The binder covers a stretch of the target's surface that runs from a helix, through a short loop, and along an exposed β-strand into the loop beyond. The target is a cupin from Pseudomonadota, possibly one domain of a larger protein, and the binder is a 63-residue miniprotein.

Target sequence: MNIKFDFIEINNPYKLLYSMLPNQGCLEFQRDSPFKEHKWHTHSNDETLLILEGEMEVYYEEGSKICSAGDIIYLPSMKKHGSKALSNGAVYAIATEFIDFNV

Starting binder sequence: MPGTVIRIRQRGNETIVTIYVRDDSSSDEDLERLLEEILRRFMSSGERLRDIRLRIVINRRSQ

Predicted starting complex, target first:
């Protein structure tokens, strides 16, 4: 499985983030300062990132994408990737599973 | 909030806040309210020059 990108309009961010909340487990929120880089790495679990504010370049073996508010990134387990916040920094949420926001 | 523990750790320019939510009796409404308050403060802080990692660790036993 490869990295996939999607988009959702953020009209009510609390409702979206509540849908990312597991019954058991962890939901993370990160604020990366301008140009903060999370260099090439992998995770043992699938992840969903939802960008809330700012801009972040997500890079992977097949390419890269600059993501901003409303962008969704599906990161399969063990897929190499990295990220770098741009000049405005970035704020995003991370779920430890793939989240279907359209249900 | 019953069953909530907060730990804060500083590492250089990064602040790591871990919120442990263990809930035997809290409603979904209580959890939603907690999440909204945490996120409102997080999103409105204006401290864009700091790296912040907020971890919300949930263990709900009332299934």

At the start, the binder's first helix lies against target Y14, L17, Y18, L21 and F29. Its third strand pairs with the target backbone from N23 to R31, and the loop leading into that strand reaches target S33, P34 and K36. All structures and outcomes described here come from computational prediction and assessment of the interface, not from measurement. Each candidate carries one or more replacements in the binder and is compared with the working design, the best one so far.

The first candidate carries E47D, and its predicted affinity is much higher. In the binder loop after the helix, E47 only grazes target R31, whereas D47 forms a hydrogen bond to it involving the backbone. Binder M43 also gains packing on target F29 and Q30, while binder F42 loses its hydrogen bond to target R31. The shorter side chain may let this region settle differently, although these exchanges hardly explain so large a gain. D47 enters the working design.

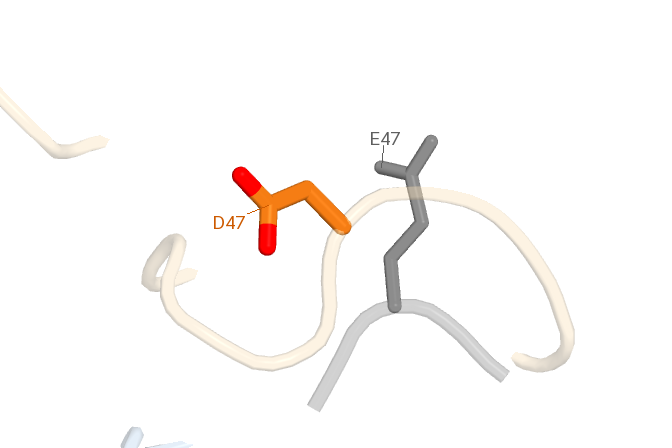
E47D, with no target residue near enough to draw; in close-ups the old side chain is gray, the new one orange and target residues blue. These views use one predicted model apiece and draw its polar contacts as dashes; some don't hold up in repeat predictions, and the text doesn't count them.

With E36N, L39A, R53M and I58N, computed binding goes down sharply. No reliable pose emerges, so the new contacts are unknown. In the working design, binder E36 and L39 rest on target Y14, with L39 also on F29; binder R53 forms a salt bridge with target E28, and binder I58 lies against target P22. Losing both nonpolar surface and a charge pair is a plausible cause.

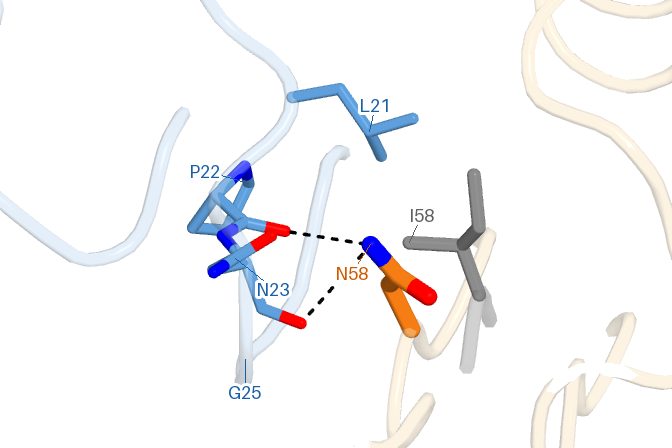
I58N with target L21, P22, N23 and G25.

A candidate combining L49Y, R53L, I56Q and I58Y is expected to be a much weaker binder. It too cannot be placed with confidence. Binder L49 has little contact to lose, but leucine at 53 cannot pair with target E28, and glutamine at 56 puts a polar group where isoleucine covers target F29. Tyrosine at 58 adds bulk near the strand's end.

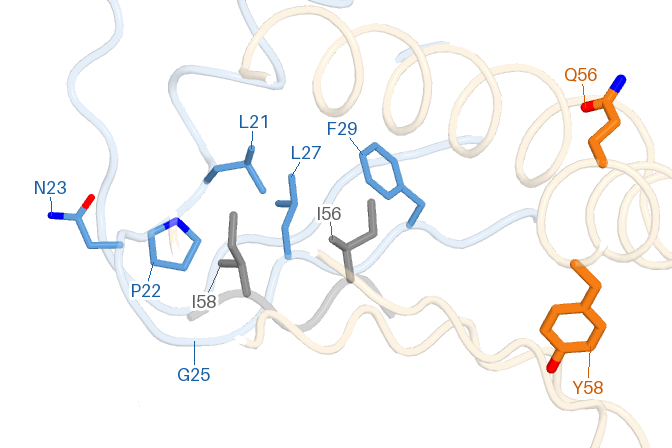
I56Q and I58Y, laid onto the earlier design's pose, with target L21, P22, N23, G25, L27 and F29.

Predicted affinity is far lower with E32P, R53F, L54F and V57L, and the pose is uncertain. Proline may disturb the binder helix where E32 meets target Y18. The other replacements all fall in the pairing strand, removing the charge opposite target E28 and enlarging the side chains beside target F29 and C26.

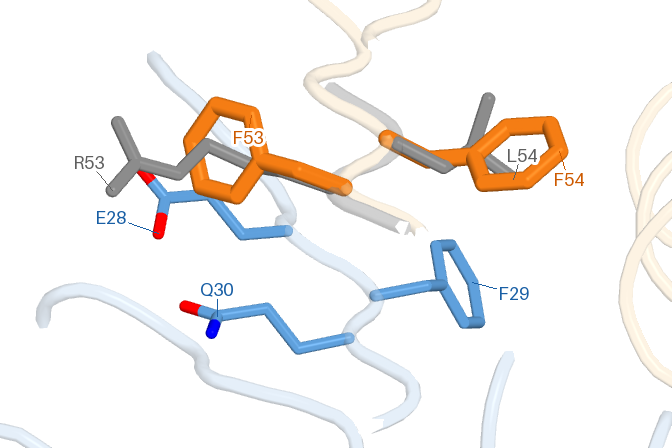
L54F and R53F with target E28, F29 and Q30.

E32R and L35F together make computed binding go up. Binder R32 lies against target Y18, as the glutamate did. Binder F35 keeps the leucine's contacts with target L17, Y18 and L21 and extends to L27 and F29. The larger ring appears to fill the hydrophobic space between the target's helix and strand more fully, though its effect is not separated from that of R32. Both replacements are carried forward.

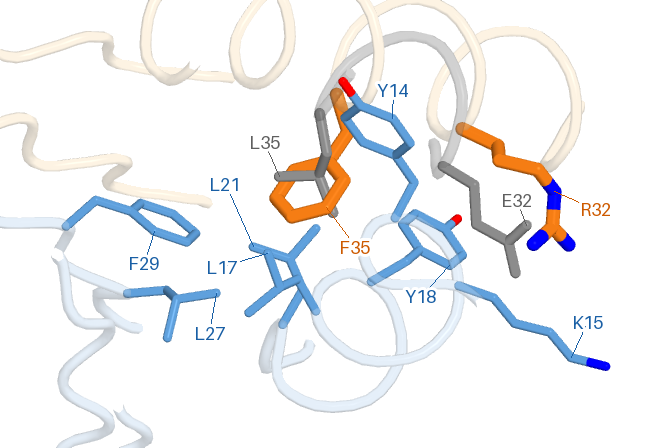
L35F and E32R with target Y14, K15, L17, Y18, L21, L27 and F29.

For I52M, I56V, I58Y and N59H, all in the binder's pairing strand, predicted affinity is much lower. The backbone hydrogen bonds between the strands persist, and M52 contacts target R31 as before. However, the smaller V56 no longer reaches target F29, Y58 trades target P22 for N23, and H59 loses the hydrogen bond to target Q24. Binder D28 also leaves target Y18. Backbone pairing alone therefore seems insufficient.

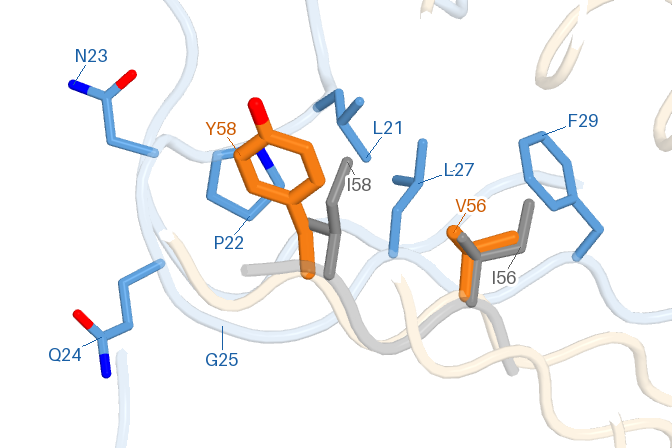
I58Y and I56V with target L21, P22, N23, Q24, G25, L27 and F29.

The candidate with L49F, R50P, L54D and V57L is expected to bind far more weakly. The model finds no dependable placement for it. Binder positions 49 and 50 previously just brush the target, although proline could reshape their loop, and binder V57 rests on target C26. The most evident chemical mismatch is D54, a charge where leucine lies against the ring of target F29.

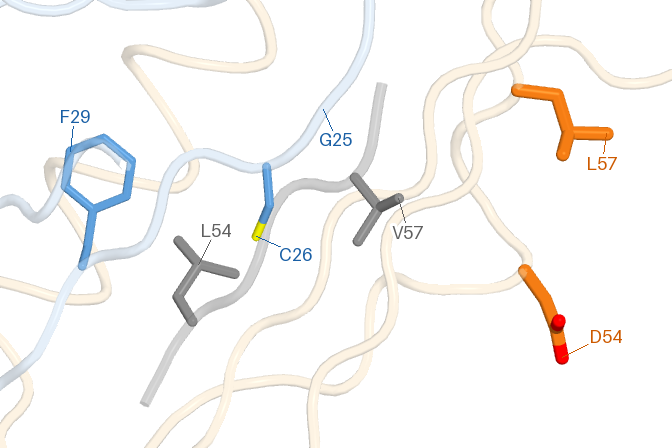
L54D and V57L, laid onto the earlier design's pose, with target G25, C26 and F29.

E36M alone lowers predicted affinity. The methionine keeps the glutamate's contact with target Y14 and adds Y18, but binder D28 and L31 both lose their hold on that second tyrosine. The added nonpolar contact may come at the expense of how the start of the binder helix sits, and E36 stays.

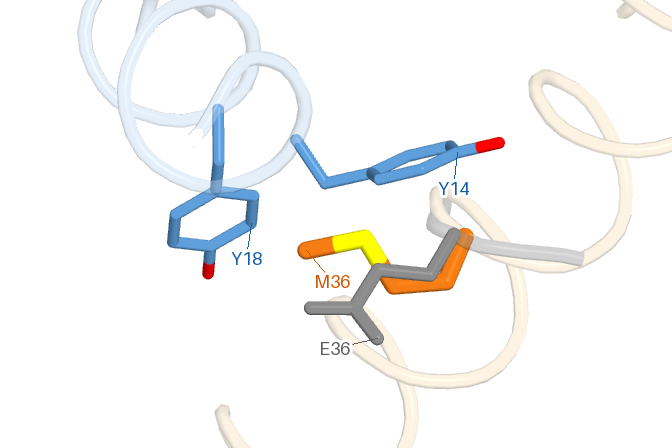
E36M with target Y14 and Y18.

Computed binding goes down with E36P, D51N, L54Y and V57E. Binder P36, Y54 and E57 still touch target Y14, F29 and C26, respectively. Binder N51 keeps its hydrogen bonds to target S33 and escapes the like charge of target D32, but gives up the salt bridge with target K36. That loss may contribute, as may a proline within the helix and the departure of binder D28 from target Y18.

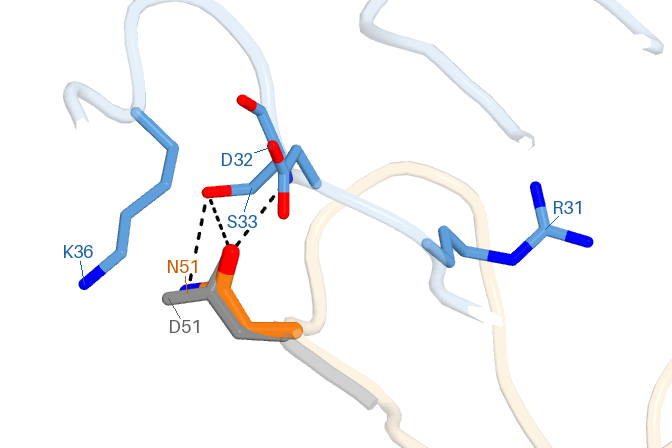
D51N with target R31, D32, S33 and K36.

F42G, L49H, I52T and I56E yield a candidate with far lower predicted affinity. Its position on the target is unresolved. Glycine removes the binder ring that spans target F29, Q30, R31 and V91, and glutamate at 56 brings a charge to target F29. Either could be costly, but neither can be separated from the changes at binder 49, which scarcely meets the target, and 52, which adjoins target R31.

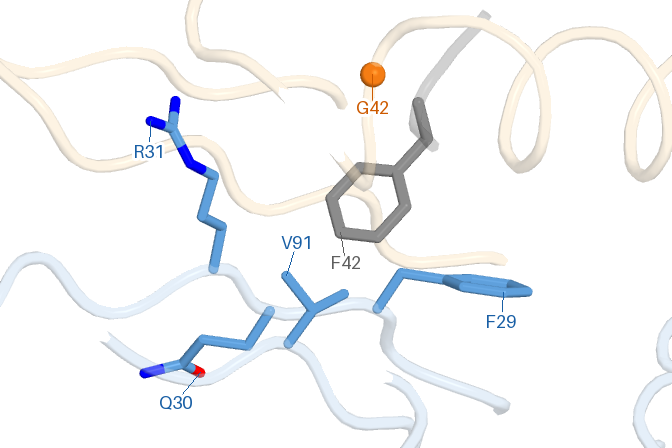
F42G with target F29, Q30, R31 and V91.

With M43L and R48P, computed binding is essentially unchanged. Binder L43 retains the backbone hydrogen bond to target R31 but lacks the methionine's packing on target L52, E53 and V91. Binder P48 removes a positive charge near target R31, and the salt bridge from binder R55 to target E28 disappears. Gains and losses may cancel, and neither replacement is adopted from this candidate.

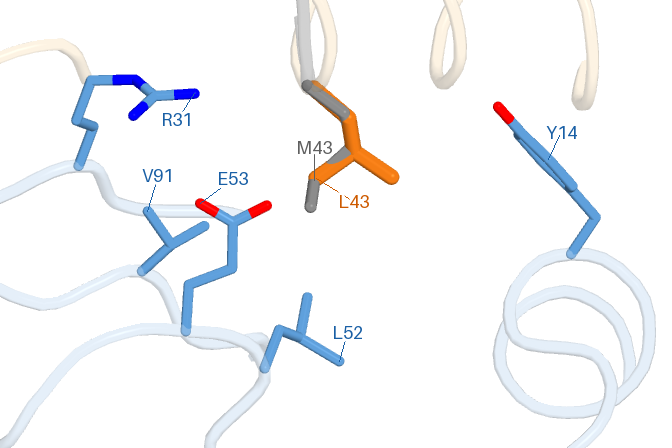
M43L with target Y14, R31, L52, E53 and V91.

The pair R32L and M43I is expected to give a weaker binder. Binder L32 touches target Y14 as well as Y18, while binder I43 keeps target V91 but loses L52 and E53. Elsewhere along the helix, binder L31, F35 and L39 lose contact with target Y18, F29 and L17, respectively, suggesting a poorer fit of the helix as a whole.

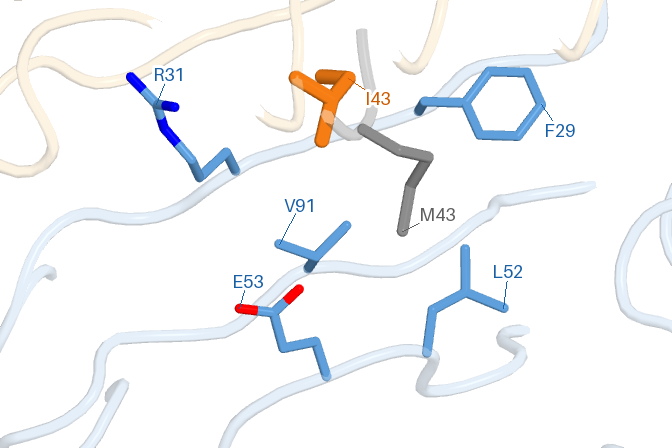
M43I with target F29, R31, L52, E53 and V91.

Predicted affinity falls steeply with R32P, D51T, R53A and I56L. Binder T51 still hydrogen-bonds to target S33 but loses K36, and binder A53 is too short to pack on target Q30. Binder L56 preserves the isoleucine's contacts. P32 remains against target Y18, yet binder D28 comes away from it, perhaps because proline distorts the helix.

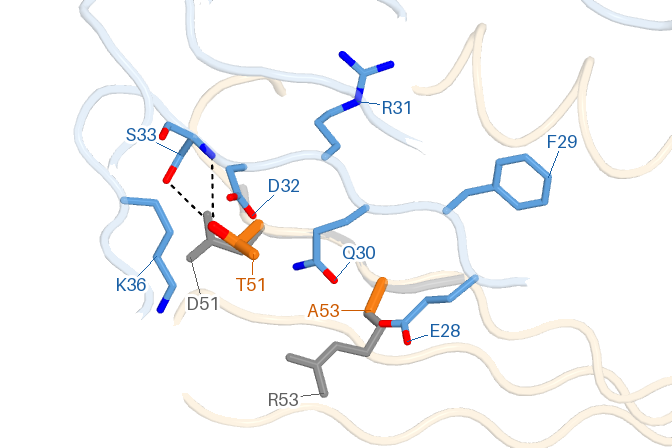
D51T and R53A with target E28, F29, Q30, R31, D32, S33 and K36.

The combination L39V, M43L, L49N and I52T is expected to be a stronger binder. Binder V39 holds target Y14 and F29 but releases L17, L43 again sheds the methionine's packing, and N49 stays marginal to the interface. Binder T52 gives up packing on target R31, keeps the backbone pairing with it and adds a hydrogen bond to target Q30 involving the backbone. Binder F42 regains its hydrogen bond to target R31, and binder R55 packs on target C26. Smaller side chains may allow a better fit, but no single replacement can take the credit. All four join the working design.

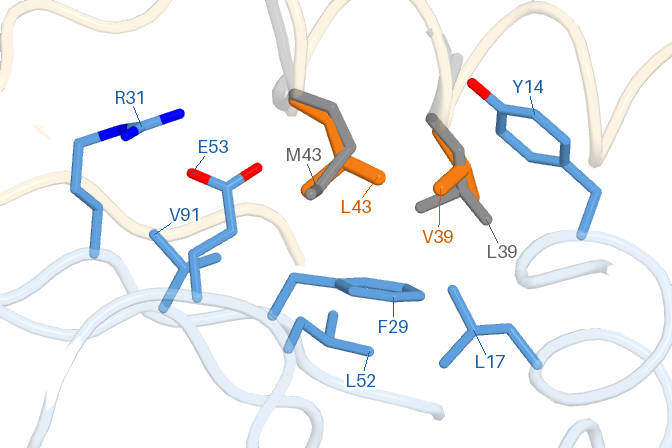
M43L and L39V with target Y14, L17, F29, R31, L52, E53 and V91.

Computed binding drops substantially with L31D, R53Q, N59D and R60K. Binder D31 largely withdraws from target Y18 and L21, a patch better suited to leucine, and binder Q53 loses the salt bridge with target E28. Binder K60 lacks the arginine's hydrogen bond to the backbone of target N23. A new hydrogen bond from binder D59 to target Q24 apparently does not compensate.

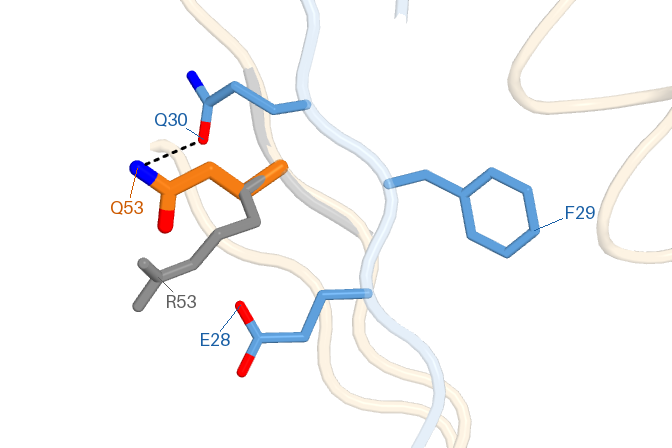
R53Q with target E28, F29 and Q30.

D28E, F42M, R53A and I58K produce a much lower predicted affinity. No trustworthy pose is obtained. The replacements lengthen the binder's acidic residue beside target Y18, remove an aromatic ring from target F29, eliminate a charge partner of target E28 and put lysine where isoleucine meets target L21. Their individual effects are unknown.

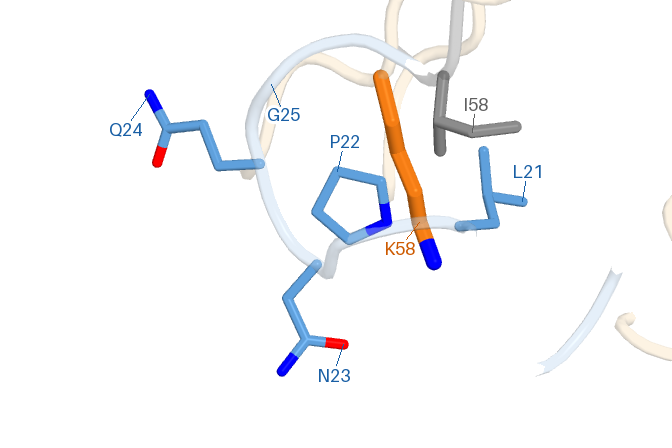
I58K with target L21, P22, N23, Q24 and G25.

With F35Y, R40D, L54A and R60K, the candidate is expected to be a far weaker binder. Binder Y35 gains a hydrogen bond to the backbone of target L17 but loses F29, and binder D40 adds a hydrogen bond to target Y14. Binder A54 still touches target F29, though with a much smaller side chain, and K60 again misses the backbone of target N23. The new polar bonds seem not to make up for thinner hydrophobic packing.

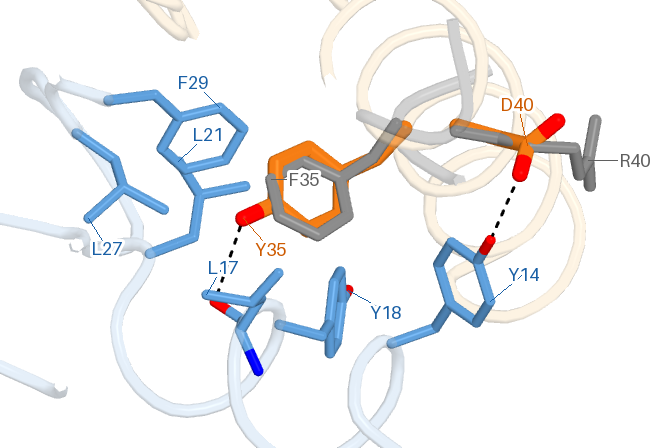
F35Y and R40D with target Y14, L17, Y18, L21, L27 and F29.

The best design overall carries E32R, L35F, L39V, M43L, E47D, L49N and I52T. Its interface is modelled with confidence, and its predicted affinity is far higher than that of the starting binder.

Final binder sequence: MPGTVIRIRQRGNETIVTIYVRDDSSSDEDLRRLFEEIVRRFLSSGDRNRDTRLRIVINRRSQ

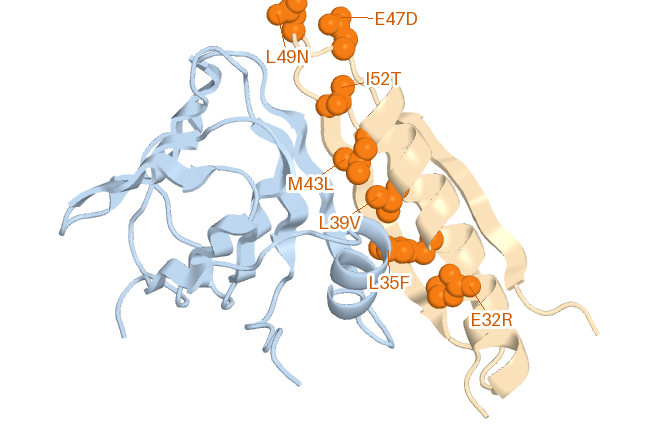
The whole final complex, with the target pale blue, the binder pale orange and side chains that differ from the start as orange spheres.

The predictions favor a binder that pairs a strand with the target's exposed strand while covering the adjacent hydrophobic patch with a helix. Target F29 is central, contacted by binder F35, V39, F42, L54 and I56. The favored side chains are phenylalanine at binder 35 and 42 and aliphatic residues at 31, 39, 54, 56 and 58. Around this core, the models favor binder D51 opposite target S33 and K36, arginines at binder 53 and 55 opposite target E28, and binder R60 beside target N23. In the binder loop, aspartate is preferred to glutamate at 47, and glutamate is preferred to methionine at helix position 36; only these preferences rest on single replacements.

The predictions disfavor candidates that place charges against target F29 or L21, put proline in the binder helix, remove binder R53, or replace L54, I56 or I58, although each of these changes is seen only alongside others. Extra hydrogen bonds or nonpolar contacts do not reliably raise computed binding when existing packing is lost.